Biochemist: The target is a phage head-tail adapter protein, or possibly one domain of it, and the binder is an antibody Fv.

The target sequence is: MRYKLFYLETEVPTGQKDQLGNDIMKKVLSATAYAGRFTEWTAEDVNLYGRDLTSSTRKMLCNRITPKQAKDAVRVKIDGKYYQIKSVKDLGRWRLLILNGYRL

The starting Fv is: VH: QITLKESGPTLVKPTQTLTLTCTVSGFSVTDYEVNWIRQPPGKALEWLGVISKKGKKAYNAAFMSRLTITKDNSKNQVVLTMNNMDPVDTATYYCARTSKRRHGSPLDYWGQGTLVTVSS VL: DIQMTQSPSSLSASVGDRVTITCKASQDLNEYVAWYQQKPGKAPKLLIYDTIRLETGVPDRFSGSGYGTDFTFTISSLQPEDIATYFCQQRHRSITTFGQGTKLEIK

Predicted starting complex, target first:
């Protein structure tokens, strides 16, 4: 199964500021689940990016979140578990999310 | 070449006021937060406080009654003042810059530290 | 008022071993953790930020993970130059808190 539903967790300003004048942020989980397609690192990917990255992360593609949503995202929730987004690449119609926590 | 350097007295008598100056180079104190951290010999790091780009401050609650952090933008300096010093305040004092990296506000550059001994 | 409880307080391991150090936050504030290396007589050096990201120039044998209250720092294959004390750090609403430190020795 390469396909999972995930919820997107983003940071949004609360409208309040801390002692230093920084926005106090809160984390908000999306009301909508999105379809994420898990893909395997290929042999070419392992040669290009190295075994350490490819063994510790998972690639997930999504075409239903905007580049802005992906940029503001901090984690995804899949089957009740959270995975931190290590990086996002915008491939045009698709956002490639690299998720930390492959062991699940 | 980003540097921070702590300067001030290395010996202070109990009840006296400690004043340390952090002089920075390679960045402006108007662009970055600067923190003060101390470390008693052989012990853990203790965060003391931070001064923001705009001069706002936050302090560790355990020290806030006797701690003041100020800065002089024209000299690119941040100053720590700590009243009523006690022998338990003997520590190495560091200044450190908060990174502009996105999350967690890590301390990416540190001064070498200065040991302050509080003894009669 | 966040506390970071780091464990173990010290450990001894052989070159090539996998070393794991943990930090536990007193509350789940959904915040990020940084990890620092401090060699004797030196200032701390940032290794990991944003819980999982390596600072520039840090070897990839170092890694971080975790969420919620439980955070882990790992050295995949211990090297002689890794003798140091390691600290975790969290910042919440402008207040920075360090763990107590873990002294790492090589057998």

Where does the antibody sit?

Structural biologist: It spans a target loop around Leu20 and strands carrying Lys27, Gln84 and Lys86. The heavy chain (HC) meets the loop, while the light chain (LC) reaches both loop and strands. Residues without HC or LC are the target's, and numbering is sequential along each chain. All structures and binding effects here are computed predictions, not experimental findings.

Biochemist: What does LC L54Q do?

Structural biologist: LC Leu54, in CDR-L2, has no lasting contact with the target. Predicted affinity is essentially unchanged, so the starting design remains the incumbent, the best so far and the basis for each new variant. The glutamine finds no partner either.

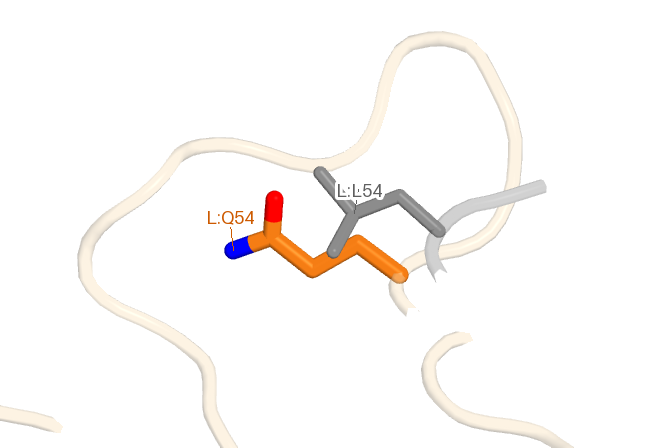
LC L54Q has no target residue near enough to draw; close-ups show the old side chain in gray, the new in orange and target residues in blue. Here and below, any dashes link polar atoms that lie close in one sampled model; the text counts only contacts that most of the models share.

Biochemist: And LC R93N, in CDR-L3?

Structural biologist: LC Arg93 rests against Ile24. The variant scores level with the incumbent and is set aside. Asparagine only grazes Gln19, which suggests that the Ile24 contact contributes little.

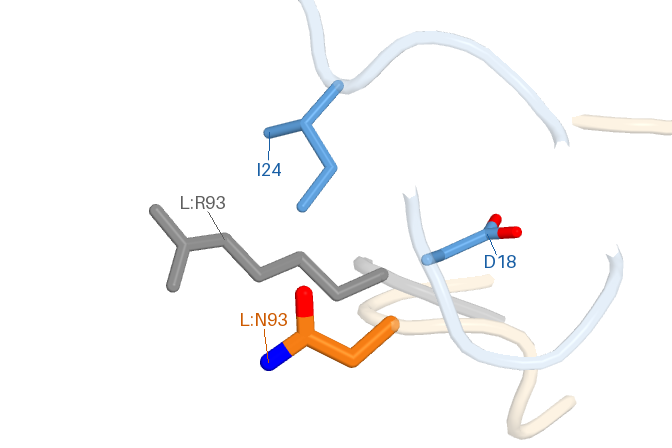
LC R93N is shown with target Asp18 and Ile24.

Biochemist: What about HC K56H?

Structural biologist: HC Lys56, in CDR-H2, lies against Leu20. Predicted binding holds steady, and lysine stays. Histidine covers the same leucine, so either side chain seems to supply adequate surface.

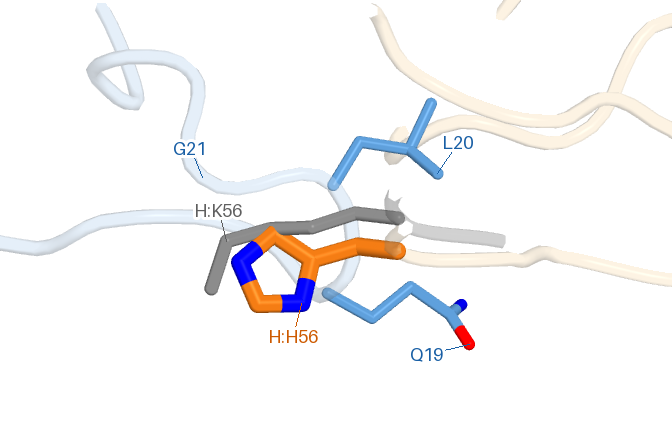
HC K56H appears beside target Gln19, Leu20 and Gly21.

Biochemist: How does LC N30S fare?

Structural biologist: LC Asn30, in CDR-L1, leans on Lys27, shares a backbone hydrogen bond with it, and also bonds to Arg75. The variant ties in silico and is not kept. Serine merely brushes Lys27, so those bonds appear dispensable.

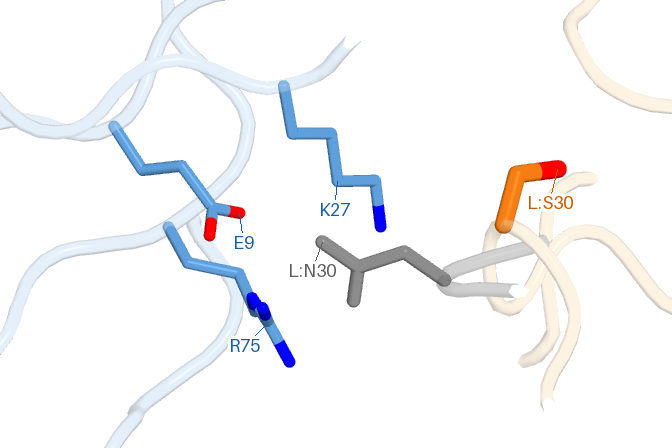
LC N30S is drawn with target Glu9, Lys27 and Arg75.

Biochemist: What happens with HC H103F and LC T51S together?

Structural biologist: HC His103, in CDR-H3, skims Glu11 and Val74, and LC Thr51, in CDR-L2, skims Gln84. The pair is predicted to improve binding and becomes the incumbent. Phenylalanine settles against Glu11, Asp72 and Val74, while serine still only grazes Gln84. LC Glu31 gains a salt bridge to Lys27 and LC Arg53 a hydrogen bond to the Ala73 backbone, though LC Asn30 loses its bonds. Closer packing may help, but this variant cannot separate the mutations.

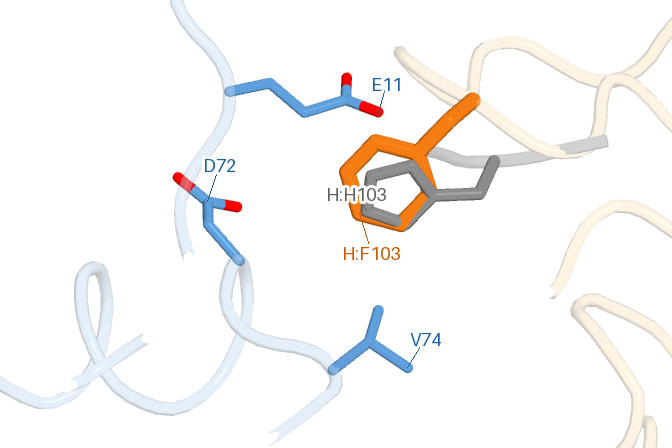
HC H103F is shown with target Glu11, Asp72 and Val74, the old binder overlaid on the new pose.

Biochemist: And HC F103Y at the same position?

Structural biologist: It adds a hydroxyl to the ring lying against Glu11, Asp72 and Val74. Predicted affinity rises, and tyrosine is carried forward. The ring now contacts Glu11 and Met25. A ring with a polar group may suit the neighbourhood of a carboxylate better than a purely hydrophobic one.

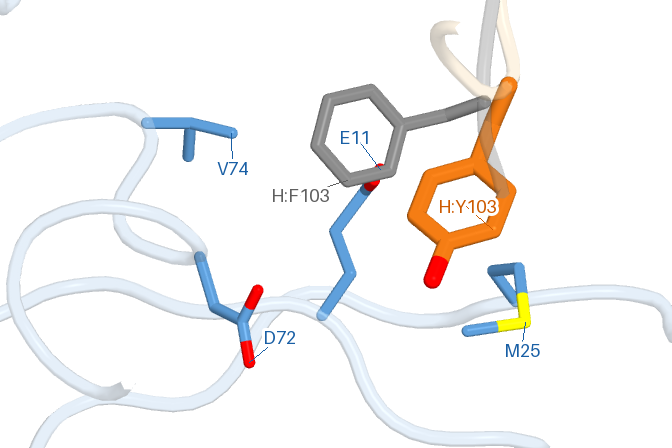
HC F103Y appears among target Glu11, Met25, Asp72 and Val74.

Biochemist: What does LC R53M change?

Structural biologist: LC Arg53, in CDR-L2, hydrogen-bonds to the Ile85 backbone. The variant scores below the incumbent and is dropped. Methionine lies along Lys86, but its side chain cannot donate a hydrogen bond to a carbonyl, which probably explains the loss. Framework LC Asp60 also comes close to the similarly charged Asp52.

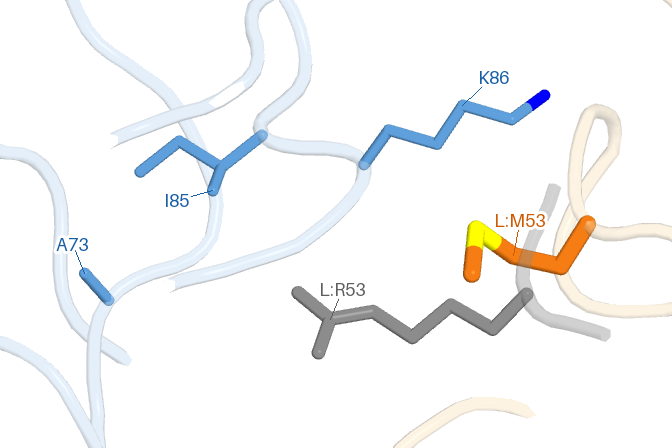
LC R53M is drawn with target Ala73, Ile85 and Lys86.

Biochemist: How about HC S52R with LC Y32N?

Structural biologist: HC Ser52, in CDR-H2, sits against Leu20, and LC Tyr32, in CDR-L1, hydrogen-bonds to Glu11 and Lys27. Predicted affinity falls sharply, and neither mutation is kept. The modelled complex is too uncertain to assign new contacts. Arginine might crowd the target loop, or asparagine might fall short of the tyrosine's partners.

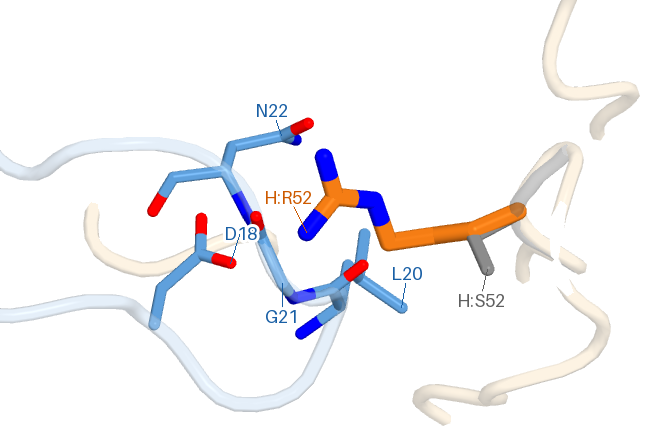
HC S52R is shown with target Asp18, Leu20, Gly21 and Asn22, the variant overlaid on the earlier design's pose.

Biochemist: LC S51T restores the original threonine. What follows?

Structural biologist: LC Ser51 has only a glancing contact with Gln84. The reversal is predicted to impair binding, so serine stays, now with evidence of its own. Threonine touches Gln84 just as lightly, so local contacts do not explain the difference. The salt bridge from LC Glu31 to Lys27 disappears, hinting at an indirect effect of the extra methyl group.

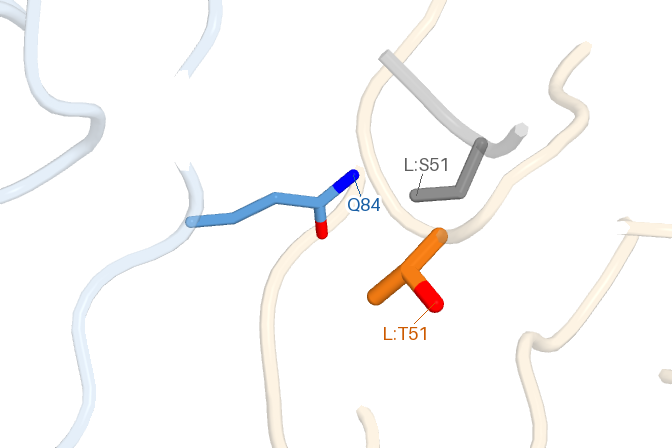
LC S51T appears beside target Gln84.

Biochemist: What about LC R53W?

Structural biologist: A bulky ring replaces the arginine that bonds to the Ile85 backbone. The variant scores far below the incumbent and is discarded. Tryptophan rests on Lys86 without replacing that bond, and HC Arg102 loses its hydrogen bond to the Lys71 backbone. The bulk may shift the wider interface.

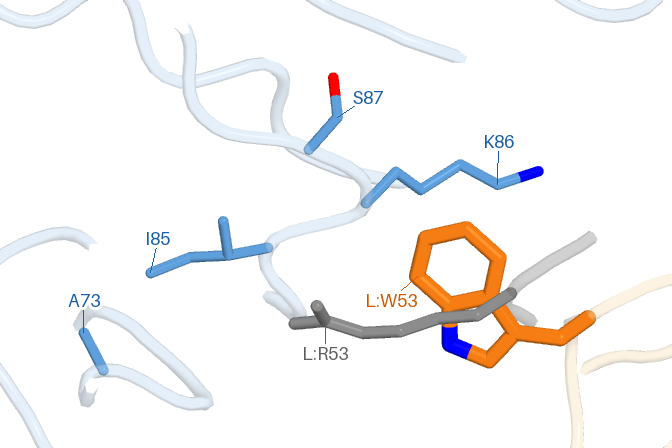
LC R53W is drawn with target Ala73, Ile85, Lys86 and Ser87.

Biochemist: And LC R91G?

Structural biologist: LC Arg91, in CDR-L3, brushes Asp18, Leu20 and Asn22. Predicted affinity hardly moves, and the incumbent stands. Glycine makes no lasting contact, while LC Ser94 gains a hydrogen bond to Asn22, perhaps offsetting what little is lost.

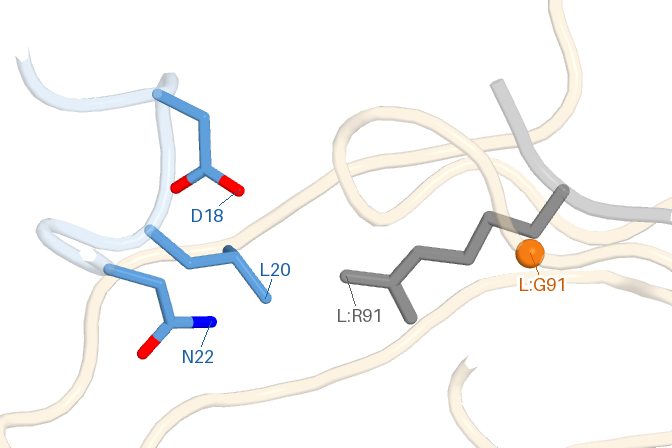
LC R91G is shown with target Asp18, Leu20 and Asn22.

Biochemist: How does LC R53T compare?

Structural biologist: Here the arginine bonded to the Ile85 backbone gives way to a small polar residue. The variant underperforms badly in silico, so arginine remains. Threonine scarcely reaches Lys86, suggesting that polarity without length is insufficient.

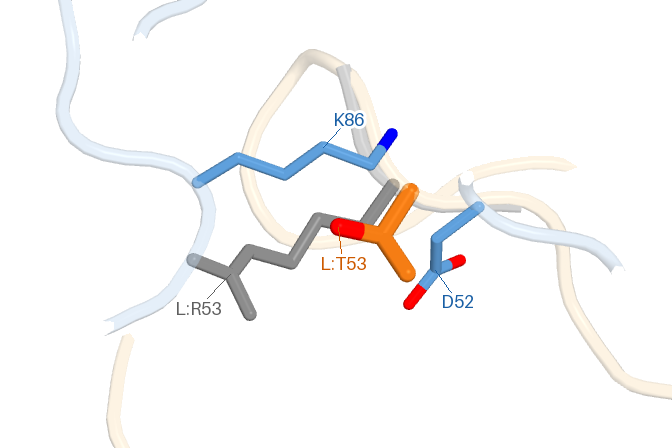
LC R53T appears with target Asp52 and Lys86, the old binder overlaid on the new pose.

Biochemist: What does HC S105Y do?

Structural biologist: HC Ser105, in CDR-H3, has no stable partner on the target. The variant outperforms the incumbent in silico and replaces it. Tyrosine lies against Asn22, HC Arg102 gains a hydrogen bond to the Ala73 backbone, and LC Tyr32 closes against Glu11. The larger side chain probably fills space that serine leaves empty.

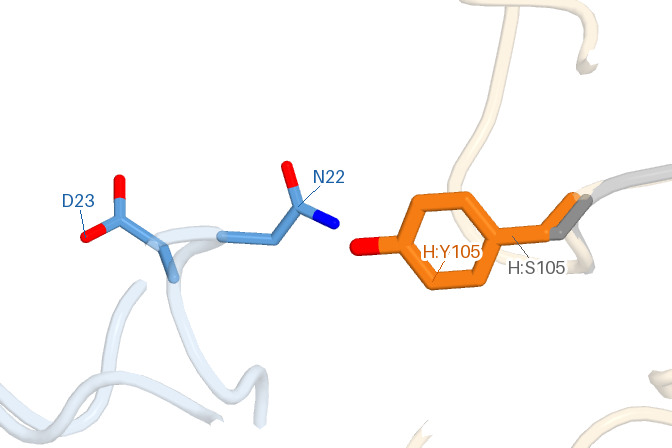
HC S105Y is drawn with target Asn22 and Asp23.

Biochemist: And HC Y103H, returning to the starting residue?

Structural biologist: HC Tyr103 contacts Glu11 and Met25. The two designs score about equally, so tyrosine stays. Histidine keeps those contacts and hydrogen-bonds to Glu11, although some contacts elsewhere lapse, including the backbone bond between LC Ile52 and Lys86. In this background, either polar ring seems to serve.

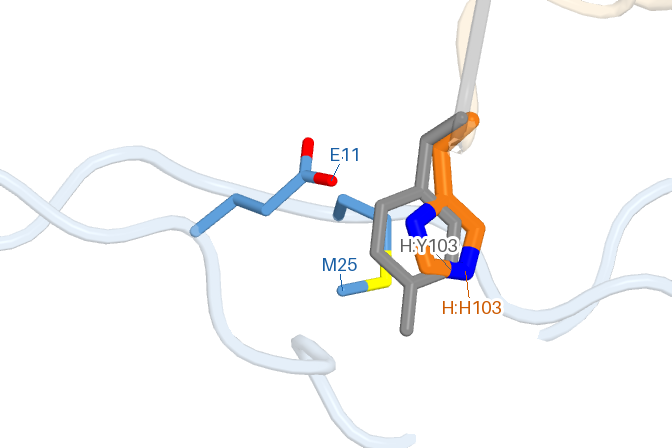
HC Y103H is shown with target Glu11 and Met25.

Biochemist: What happens when LC R53G is paired with LC I95E?

Structural biologist: LC Arg53 now bonds to the backbones of Ala73 and Ile85, while LC Ile95, in CDR-L3, grazes Gln19. Predicted affinity falls, and the pair is dropped. Neither new residue holds a target contact. Losing the arginine's bonds is a plausible cause, given the other substitutions there, but the glutamate's share is unknown.

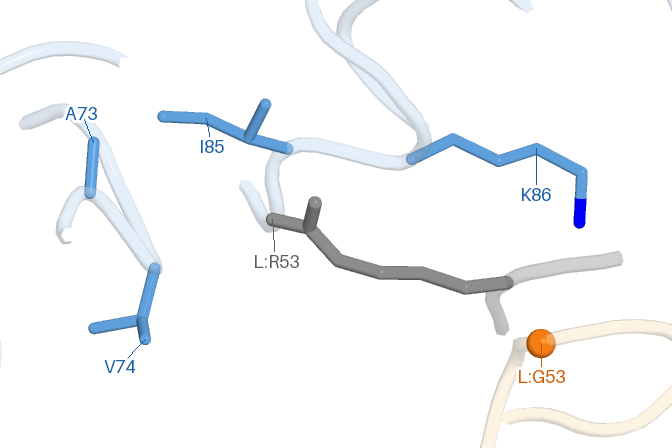
LC R53G appears with target Ala73, Val74, Ile85 and Lys86.

Biochemist: How about LC I52V?

Structural biologist: LC Ile52, in CDR-L2, fits against Gln84, Lys86 and Asn100, with a backbone hydrogen bond to Lys86. The mutation is predicted to be neutral and is not adopted. Valine keeps the Gln84 contact and the backbone bond, which may matter more than isoleucine's extra carbon.

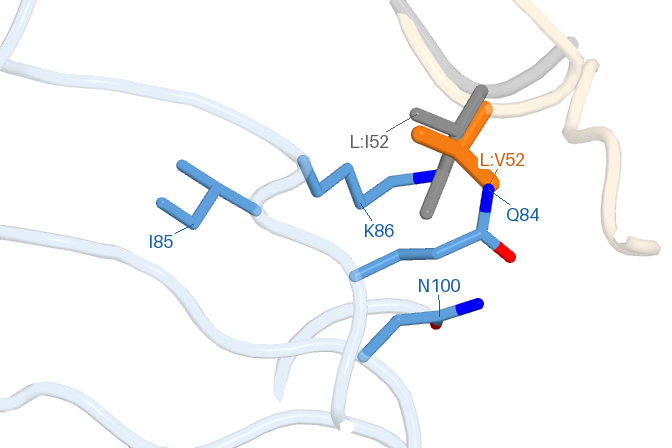
LC I52V is drawn with target Gln84, Ile85, Lys86 and Asn100.

Biochemist: And LC E31I?

Structural biologist: LC Glu31, in CDR-L1, forms the salt bridge to Lys27 and touches Val74, but sits near the negative Glu11. The mutation is predicted to impair binding severely, so glutamate stays. Isoleucine contacts Val74 and Gln84, but the salt bridge goes, along with the hydrogen bonds from LC Tyr32 to Glu11 and Lys27 and from LC Arg53 to Ala73. That polar network apparently outweighs any repulsion relieved.

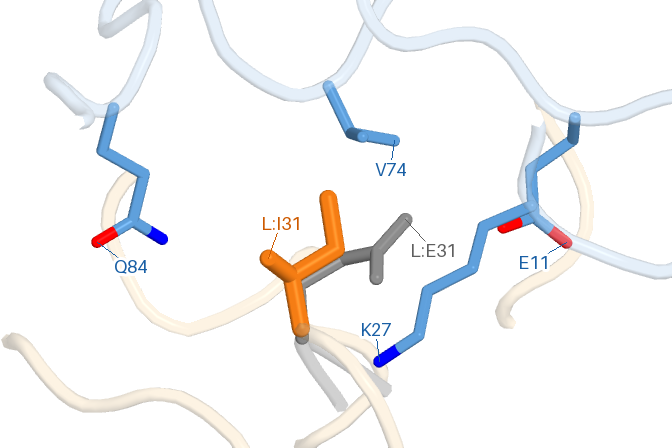
LC E31I is shown with target Glu11, Lys27, Val74 and Gln84.

Biochemist: What about LC S51R with LC R91H?

Structural biologist: In the incumbent, LC Ser51 hydrogen-bonds to Gln84, and LC Arg91 skims Asp18, Leu20 and Asn22. This variant scores far below it and is rejected. The new arginine bonds to Gln84 and presses against it, while histidine has no lasting contact. Hydrogen bonds from LC Tyr32 to Lys27, LC Ile52 to Lys86 and HC Arg102 to Ala73 are lost, despite gains elsewhere. Since LC R91G is tolerated, crowding by LC Arg51 seems the likelier cause, though it is not tested alone.

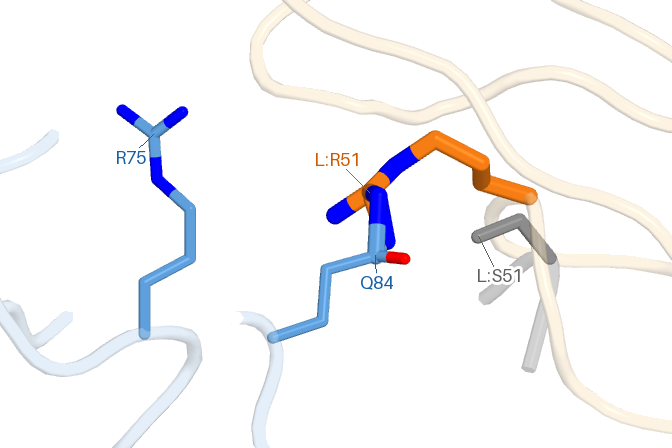
LC S51R appears beside target Arg75 and Gln84.

Biochemist: Which design is best overall?

Structural biologist: The one carrying HC H103Y, HC S105Y and LC T51S. It scores far above the start, and its interface is predicted with confidence.

Its sequence is: VH: QITLKESGPTLVKPTQTLTLTCTVSGFSVTDYEVNWIRQPPGKALEWLGVISKKGKKAYNAAFMSRLTITKDNSKNQVVLTMNNMDPVDTATYYCARTSKRRYGYPLDYWGQGTLVTVSS VL: DIQMTQSPSSLSASVGDRVTITCKASQDLNEYVAWYQQKPGKAPKLLIYDSIRLETGVPDRFSGSGYGTDFTFTISSLQPEDIATYFCQQRHRSITTFGQGTKLEIK

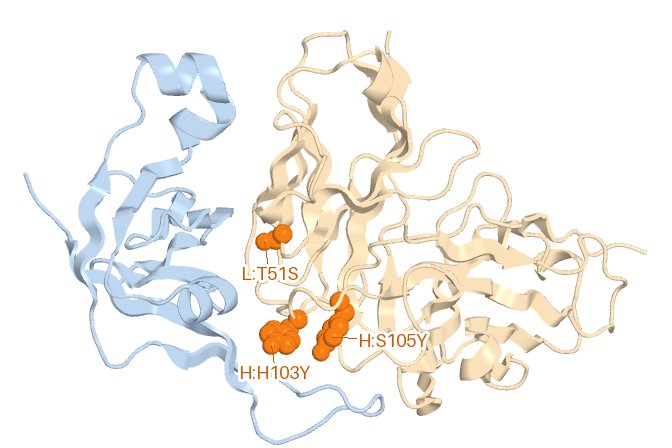
The whole final complex shows the target in pale blue and the binder in pale orange, with side chains that differ from the start as orange spheres.

Biochemist: So what does this target want from a binder?

Structural biologist: Along the strands, the predictions favor well-placed polar groups. They call for a long hydrogen-bond donor, LC Arg53, to reach the Ala73 and Ile85 backbones, and an acid, LC Glu31, to pair with Lys27 beside the hydrogen-bonding LC Tyr32. Near Gln84, they prefer the small LC Ser51, with isoleucine or valine following it.

In CDR-H3, they favor rings: tyrosine or histidine at HC position 103 against Glu11 and Met25, and HC Tyr105 against Asn22. CDR-H2 covers Leu20, where HC Lys56 can also be histidine, and LC positions 30, 54, 91 and 93 tolerate the single mutations tried.

They argue against replacing LC Arg53 or LC Glu31 with hydrophobic side chains, shortening LC Arg53, enlarging LC Ser51, or combining a bulky replacement for HC Ser52 with a short one for LC Tyr32.